Engineer: This site on PqqD, a pyrroloquinoline quinone biosynthesis protein from Planctomycetota, mixes nonpolar patches with acidic side chains. How can a nanobody cover the first without stranding the second away from water?

The target is: MEINEDFVPATKECIELEELDDGCILYNTEKDEVHSLNITAASIWSCCDGKHSIKEIATIVEECFETRSKLVLEDVLIIVKDFIKKELLKP

The starting nanobody is: EVQLVESGGGLVQPGGSLRLSCAASGFEFSIYWMSWVRQAPGKGLEWIGRILGLSLIDYNPSLESLVTISRDNSKNTLYLQMNSLRAEDTATYYCARGPKFRGPPGISNLAYWGQGTTVTVSS

The predicted pose of the binder on its target:
Amino acid sequence: MEINEDFVPATKECIELEELDDGCILYNTEKDEVHSLNITAASIWSCCDGKHSIKEIATIVEECFETRSKLVLEDVLIIVKDFIKKELLKP
Amino acid sequence: EVQLVESGGGLVQPGGSLRLSCAASGFEFSIYWMSWVRQAPGKGLEWIGRILGLSLIDYNPSLESLVTISRDNSKNTLYLQMNSLRAEDTATYYCARGPKFRGPPGISNLAYWGQGTTVTVSS
Repeated sequence: MEINEDFVPATKECIELEELDDGCILYNTEKDEVHSLNITAASIWSCCDGKHSIKEIATIVEECFETRSKLVLEDVLIIVKDFIKKELLKP
Repeated sequence: EVQLVESGGGLVQPGGSLRLSCAASGFEFSIYWMSWVRQAPGKGLEWIGRILGLSLIDYNPSLESLVTISRDNSKNTLYLQMNSLRAEDTATYYCARGPKFRGPPGISNLAYWGQGTTVTVSS
């Protein structure tokens, strides 16, 4: 399961999302599992559309948060690897 | 309180161009999907497109060649550039706030709307 900045993540259709004030809840309807994401992970999740690479996702999320925090590309990689581990992404 | 105020509408000749603005206040503008929607007289709502950040833009495929969506997060302003306007582009144009996180494109997740600005394309 090695990925790099050129990886293009896509979420599974069976994952339902409920928005919270400071993040979201993901419900995997196939596995009957719940995952809690903080606002950073939720923002990355919303960009996992099968059309944007890890590098592009980092740019988009930084645009959303502007100058308030700097999202390092390695942080996006770590979060997306966690999505893969949790079986939330398409192969 | 969430407020969205559209402006820039008016009368324009066929083939002309127009830029609409949407001034946003009362929420953290930069982290939300923002949408443009239009309604021609006597017709239903037509979703134009949406933007997240500065560079993630989804367009209605039938309108993609006619419009450009952009935003300026430092001014809390959403923009719609329209070119080569036709009579069928006559409509009231609304901006609307979408979710912070992923949802389907279209109008189903748009809870907060502006009052709209009217564009009339006529000789």

Analyst: The structures and binding changes here are all computed predictions, not measurements. Numbering runs sequentially along each chain, not by an antibody scheme, and mutations are always in the binder.

Engineer: In CDR1, Ser30 hydrogen-bonds to the target's Cys64 backbone, and Ile31 rests on Cys64 and Phe65. Pro99 in CDR3 grazes target Glu19. What about Ser30→Tyr, Ile31→Leu and Pro99→Ala?

Analyst: Predicted affinity falls. The mutant has no reliable pose, and the loss cannot be assigned to one mutation.

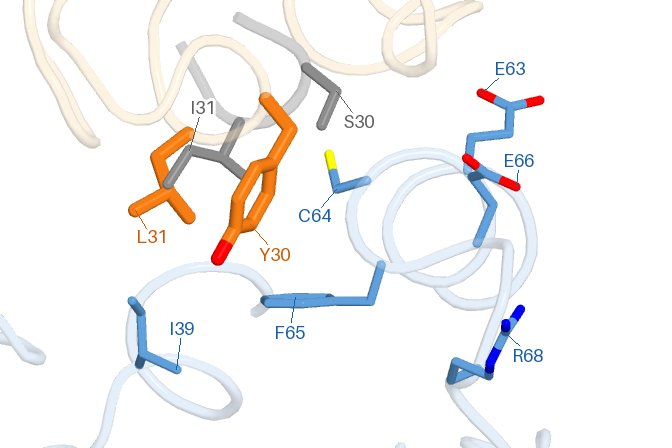
Ile31→Leu and Ser30→Tyr near target Cys64, Phe65 and Arg68, with old side chains gray, new ones orange and target residues blue. Here and below, any dashes link polar atoms that lie close in one sampled model; the text follows the consensus of the predictions, so the two can differ.

Engineer: And Leu56→Ile, Lys100→Leu and Phe101→Met? Leu56 in CDR2 touches target His52 and Ile60. In CDR3, Lys100 meets target Glu19 and the Leu20 and Asp21 backbone, while Phe101 lies among target Leu17, Ile39 and Ala42.

Analyst: Together they are expected to hurt, so the starting design stays. The placement is uncertain, but losing lysine's hydrogen bonds or the ring's packing could contribute.

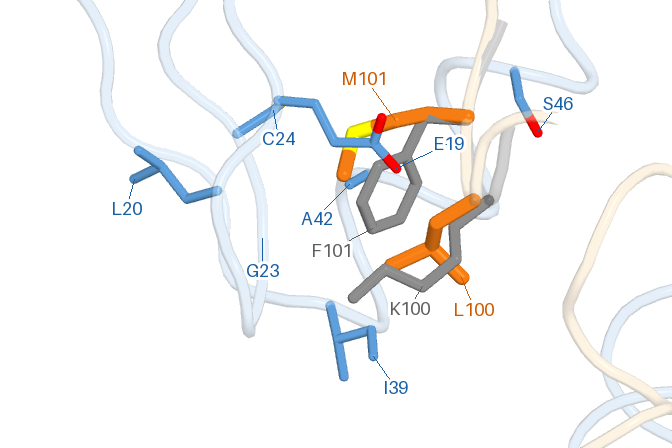
Phe101→Met and Lys100→Leu near target Glu19, Ile39 and Ala42.

Engineer: Leu54 in CDR2 lies against target Glu63 and bonds to it through its backbone. What does Leu54→Phe do?

Analyst: It lowers predicted affinity, leaving no dependable pose. A rigid ring may fit less well there than a branched chain.

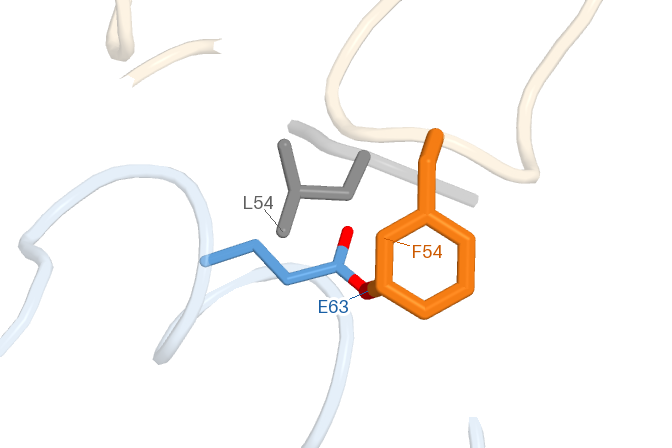
Leu54→Phe beside target Glu63.

Engineer: What about Leu56→Tyr, where leucine touches target His52 and Ile60?

Analyst: Predicted affinity rises, making this the best design so far. Tyr56 keeps both contacts, adds target Cys47 and Asp49, and hydrogen-bonds to Asp49. A ring tipped with a hydroxyl probably suits this partly nonpolar, partly acidic patch. Elsewhere in the binder, Leu52 reaches target Ile60, and Lys100 gains a salt bridge to target Glu19.

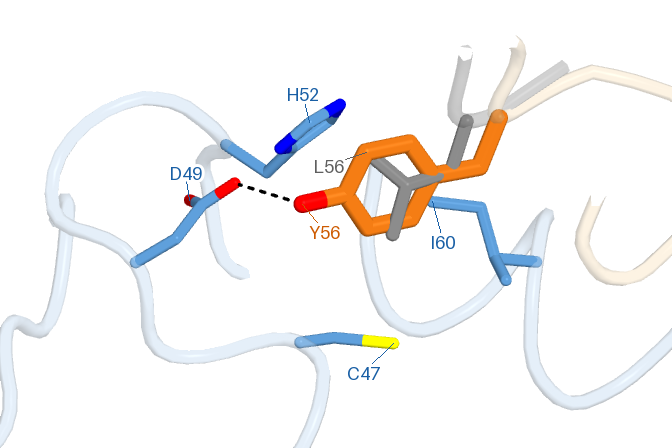
Leu56→Tyr with target Cys47, Asp49, His52 and Ile60.

Engineer: With Tyr56 carried forward, how does Lys100→Arg fare, given that salt bridge and lysine's bonds to the target backbone?

Analyst: Predicted affinity is about level, so lysine stays. Arginine makes the same contacts, suggesting either cation serves, though Phe101 loses touch with target Cys24.

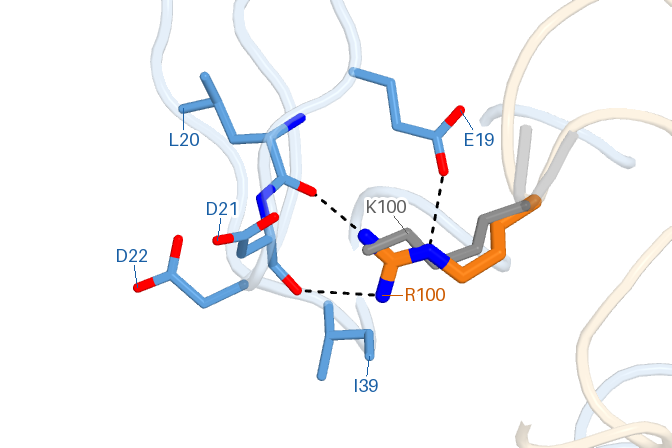
Lys100→Arg with target Glu19, Leu20 and Asp21.

Engineer: Gly53 in CDR2 just brushes target Ile60, Glu63 and Cys64. What happens with Gly53→Asp?

Analyst: Predicted affinity falls sharply, and no clear pose emerges. Aspartate may crowd the target helix and repel Glu63.

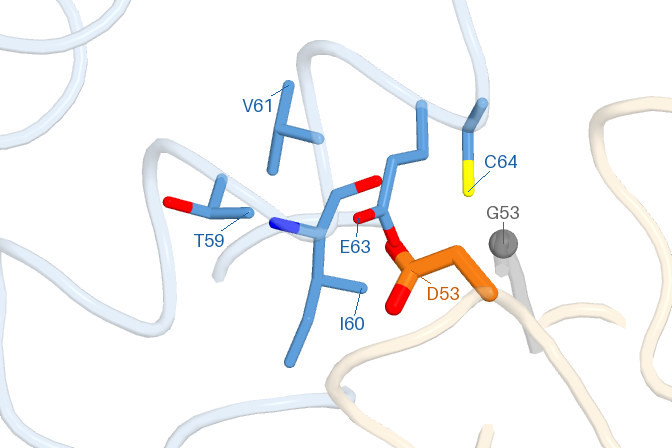
Gly53→Asp laid onto the earlier design's pose, near target Ile60, Glu63 and Cys64.

Engineer: Consider Ser55→Tyr, Tyr56→Arg and Arg102→Leu. Ser55 in CDR2 hydrogen-bonds to target Glu63, Tyr56 to target Asp49, and Arg102 in CDR3 to target Thr11 and the Cys48 backbone.

Analyst: The combination is expected to hurt badly. It replaces three hydrogen-bonding side chains, but without a trustworthy pose the cause stays open.

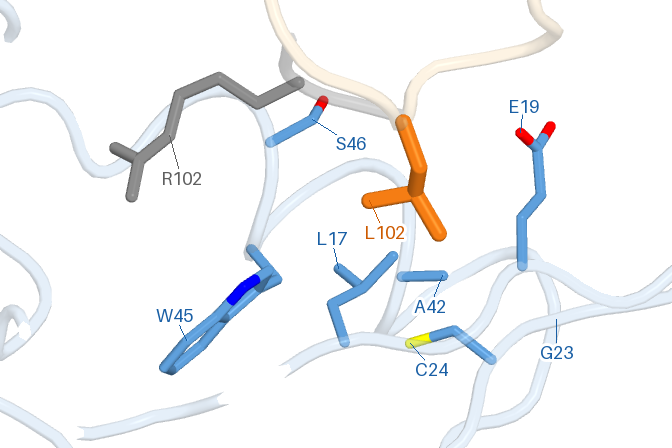
Arg102→Leu near target Leu17, Trp45 and Ser46.

Engineer: What of Gly53→His, at the glycine skimming target Ile60, Glu63 and Cys64?

Analyst: Predicted affinity drops steeply, with no settled pose. Since both aspartate and histidine fare poorly, lack of room is a likelier explanation than charge alone.

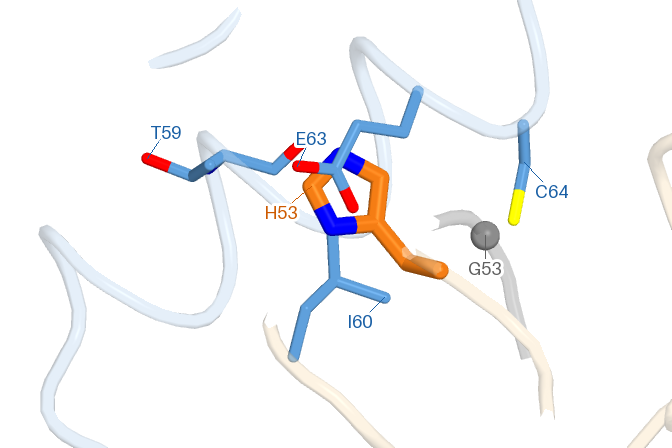
Gly53→His laid onto the earlier design's pose, near target Ile60, Glu63 and Cys64.

Engineer: Arg102 leans on target Ser46 while bonding to Thr11 and the Cys48 backbone. How does Arg102→Asn compare?

Analyst: Predicted affinity hardly moves, and arginine stays. Asn102 gives up target Thr11 and Cys48 but still touches Ser46, adding a hydrogen bond to it through its own backbone. That bond may offset the shorter reach, and a positive charge appears dispensable here.

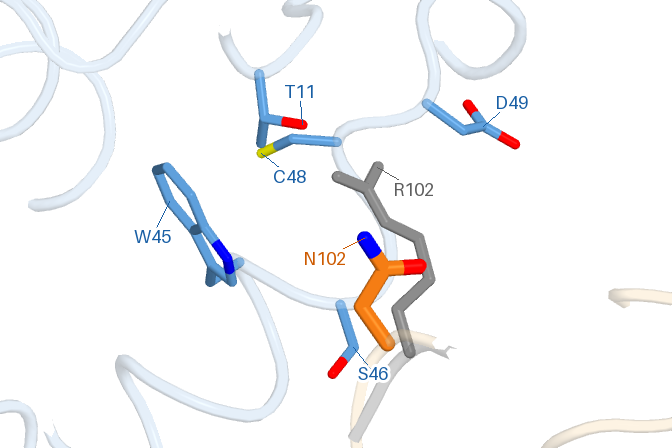
Arg102→Asn near target Thr11, Ser46 and Cys48.

Engineer: What about Phe101→Pro? The ring sits among target Leu17, Glu19, Gly23, Cys24, Ile39, Ala42 and Ser43.

Analyst: It is expected to hurt, and the mutant cannot be placed with confidence. Proline probably fills less of that largely nonpolar pocket, and its constrained backbone may reshape CDR3.

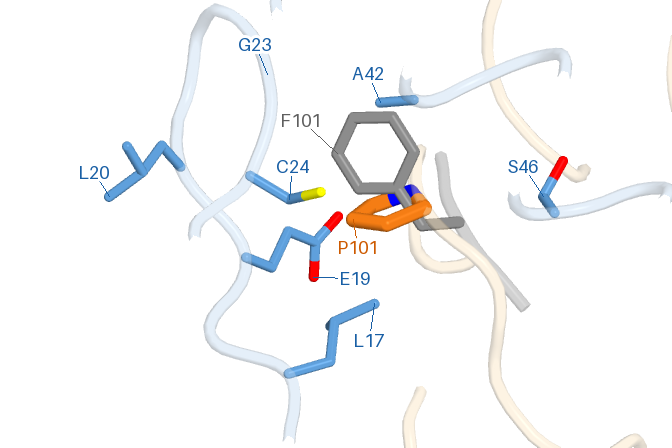
Phe101→Pro near target Leu17, Gly23, Cys24 and Ala42.

Engineer: And Ser55→Asn, Tyr56→Leu and Arg102→His, replacing the partners of target Glu63, Asp49 and Thr11?

Analyst: A large loss is predicted, and the contacts are unresolved. Undoing Tyr56 plausibly contributes, though its share cannot be separated.

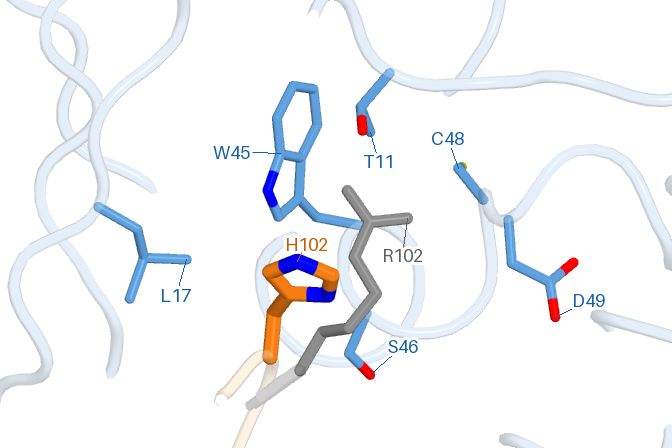
Arg102→His near target Thr11, Ser46 and Asp49.

Engineer: What does Ser30→Tyr do alone, replacing the serine bonded to target Cys64?

Analyst: Predicted affinity falls a long way. No pose is reliable, but tyrosine may be too long to preserve that close backbone bond. It could also account for the first mutant's loss.

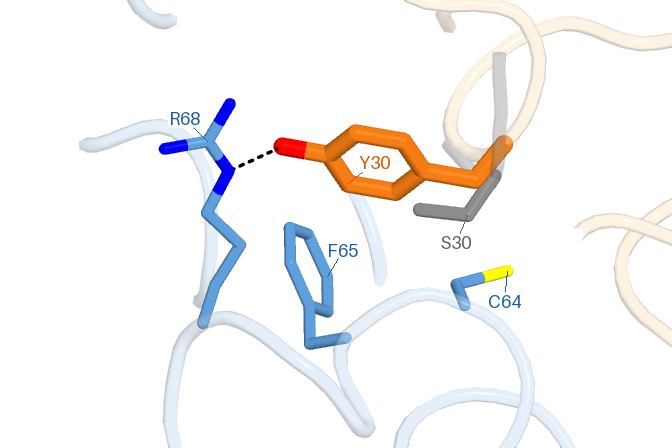
Ser30→Tyr near target Cys64, Phe65 and Arg68.

Engineer: How about Arg102→Glu, where arginine meets target Thr11, Ser46 and Cys48?

Analyst: That is expected to hurt severely, and the pose is uncertain. Neutral asparagine is tolerated, so the trouble is probably the added negative charge near target Asp49 and the surrounding backbone oxygens.

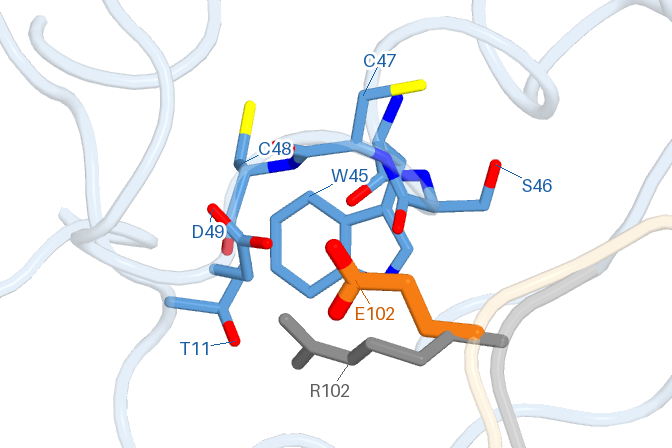
Arg102→Glu laid onto the earlier design's pose, near target Thr11, Ser46, Cys48 and Asp49.

Engineer: Consider Lys100→Arg, Gly103→Thr and Ala111→Asp, all in CDR3. Lys100 pairs with target Glu19, while the other two have no consistent target contact.

Analyst: Predicted affinity rises, and all three join Tyr56 in the best design so far. Arg100 keeps the salt bridge and the bonds to the target's Leu20 and Asp21 backbone, and neither Thr103 nor Asp111 settles against the target. The contacts do not explain the gain. Arginine alone makes little difference, so the other two mutations, or the combination, may influence the loop's shape.

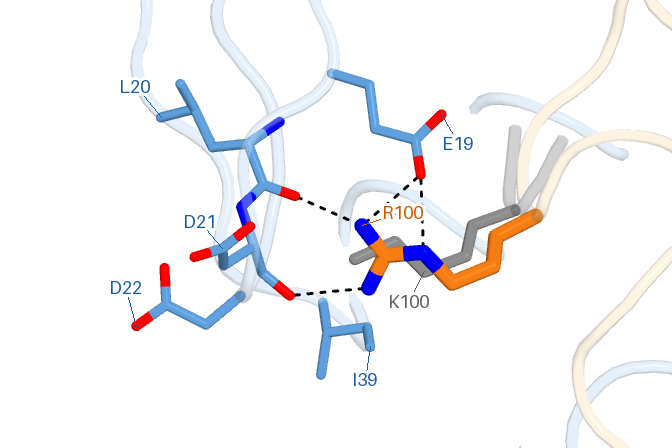
Lys100→Arg with target Glu19, Leu20 and Asp21.

Engineer: What does Leu54→Ser do, where leucine lies against target Glu63?

Analyst: Predicted affinity falls. Ser54 retains the backbone bond and still touches Glu63, and binder Glu28 gains a salt bridge to target Arg68, so no lost contact explains it. With phenylalanine also disfavored, leucine's size and shape may matter.

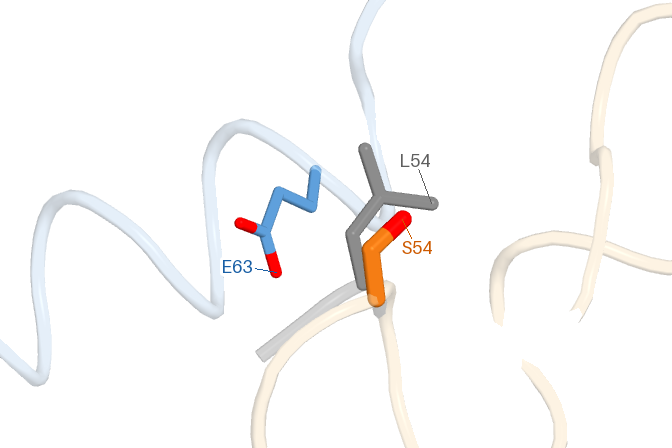
Leu54→Ser beside target Glu63.

Engineer: And Leu54→Ser with Tyr56→Leu and Arg100→Phe? The old residues engage target Glu63, Asp49 and Glu19, respectively.

Analyst: The set is expected to hurt. Ser54 hydrogen-bonds to target Glu63, but binder Ser55 and framework Asn73 lose their bonds to it. Leu56 touches only target Cys47. Phe100 leaves target Glu19 for Asp22, Gly23, Ile39 and Ala42, with a backbone bond to Ser46. Binder Glu28 picks up target Thr67 and Arg68. The new contacts apparently fail to repay the lost polar ones, though no single mutation can be blamed.

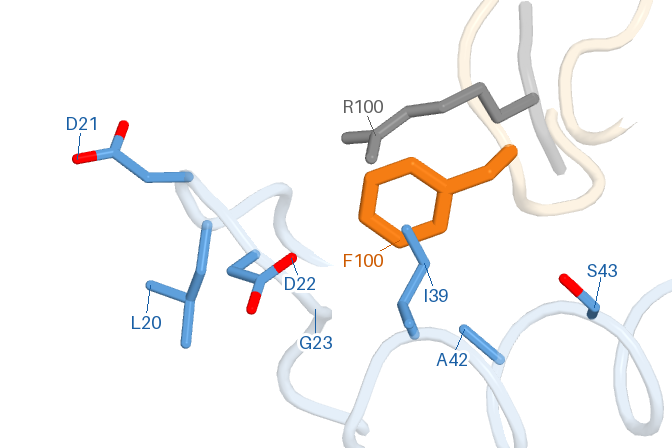
Arg100→Phe near target Asp22, Gly23, Ile39 and Ala42.

Engineer: Trp33 in CDR1 has no lasting contact with the target. What happens with Trp33→Phe?

Analyst: Predicted affinity rises greatly, giving a new best design so far. Phe33 makes no steady contact either, and the only addition is a salt bridge from binder Glu28 to target Arg68. That bridge also appears in mutants that fare worse, so it is unlikely to be the whole reason. The smaller ring might let neighboring loops settle better.

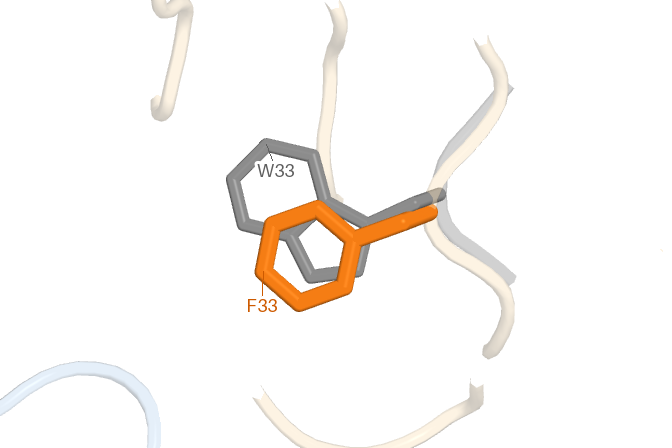
Trp33→Phe, with no target residue close enough to be drawn.

Engineer: With Phe33 kept, what about Ile31→Val, where isoleucine rests on target Cys64 and Phe65?

Analyst: Predicted affinity is essentially unchanged, so isoleucine stays. Valine covers the same residues, suggesting the extra carbon adds little.

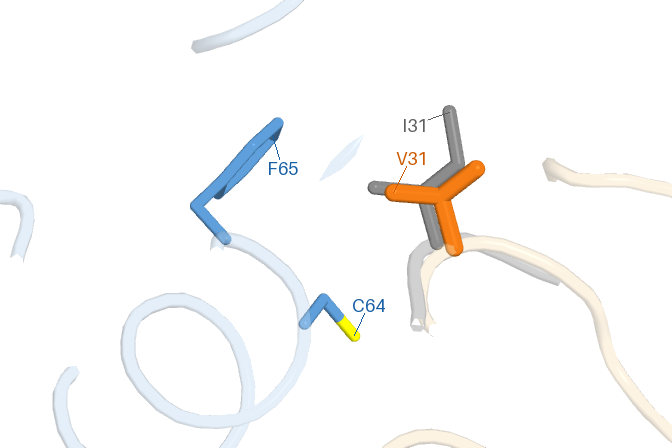
Ile31→Val with target Cys64 and Phe65.

Engineer: Which design comes out best overall?

Analyst: The one carrying Trp33→Phe, Leu56→Tyr, Lys100→Arg, Gly103→Thr and Ala111→Asp. Its predicted affinity is far above the starting design's, and its interface is modelled with confidence.

Its sequence is: EVQLVESGGGLVQPGGSLRLSCAASGFEFSIYFMSWVRQAPGKGLEWIGRILGLSYIDYNPSLESLVTISRDNSKNTLYLQMNSLRAEDTATYYCARGPRFRTPPGISNLDYWGQGTTVTVSS

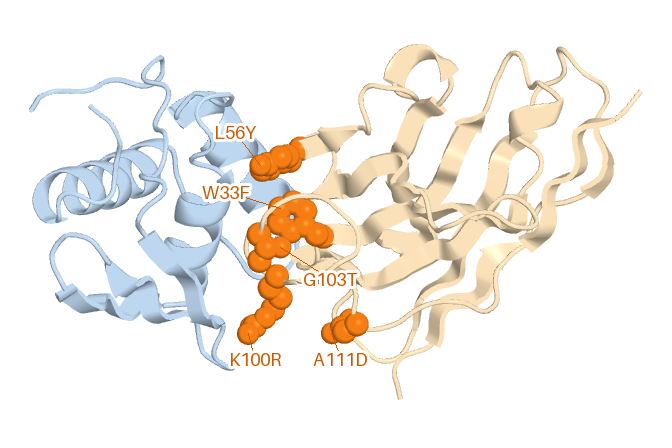
The whole final complex, with the target pale blue, the binder pale orange and the side chains that differ from the start as orange spheres.

Engineer: So what does this target want from a binder?

Analyst: The predictions favor nonpolar packing with polar partners for the nearby acids. In CDR3, that means lysine or arginine at 100 for target Glu19, phenylalanine at 101 in the pocket by target Leu17 and Ala42, and arginine or asparagine at 102 beside target Ser46. In CDR2, they favor Tyr56 spanning target Ile60 and Asp49, with Leu54 and Ser55 holding target Glu63. In CDR1, they favor a small hydrogen-bonding serine at 30 and isoleucine or valine at 31, by target Cys64 and Phe65. Outside direct contact, Phe33 is favored, as are Thr103 and Asp111 when introduced together with Arg100.

They argue against replacing Gly53, putting a bulky ring at 30, swapping Leu54 for serine or phenylalanine, and placing proline at 101 or an acid at 102.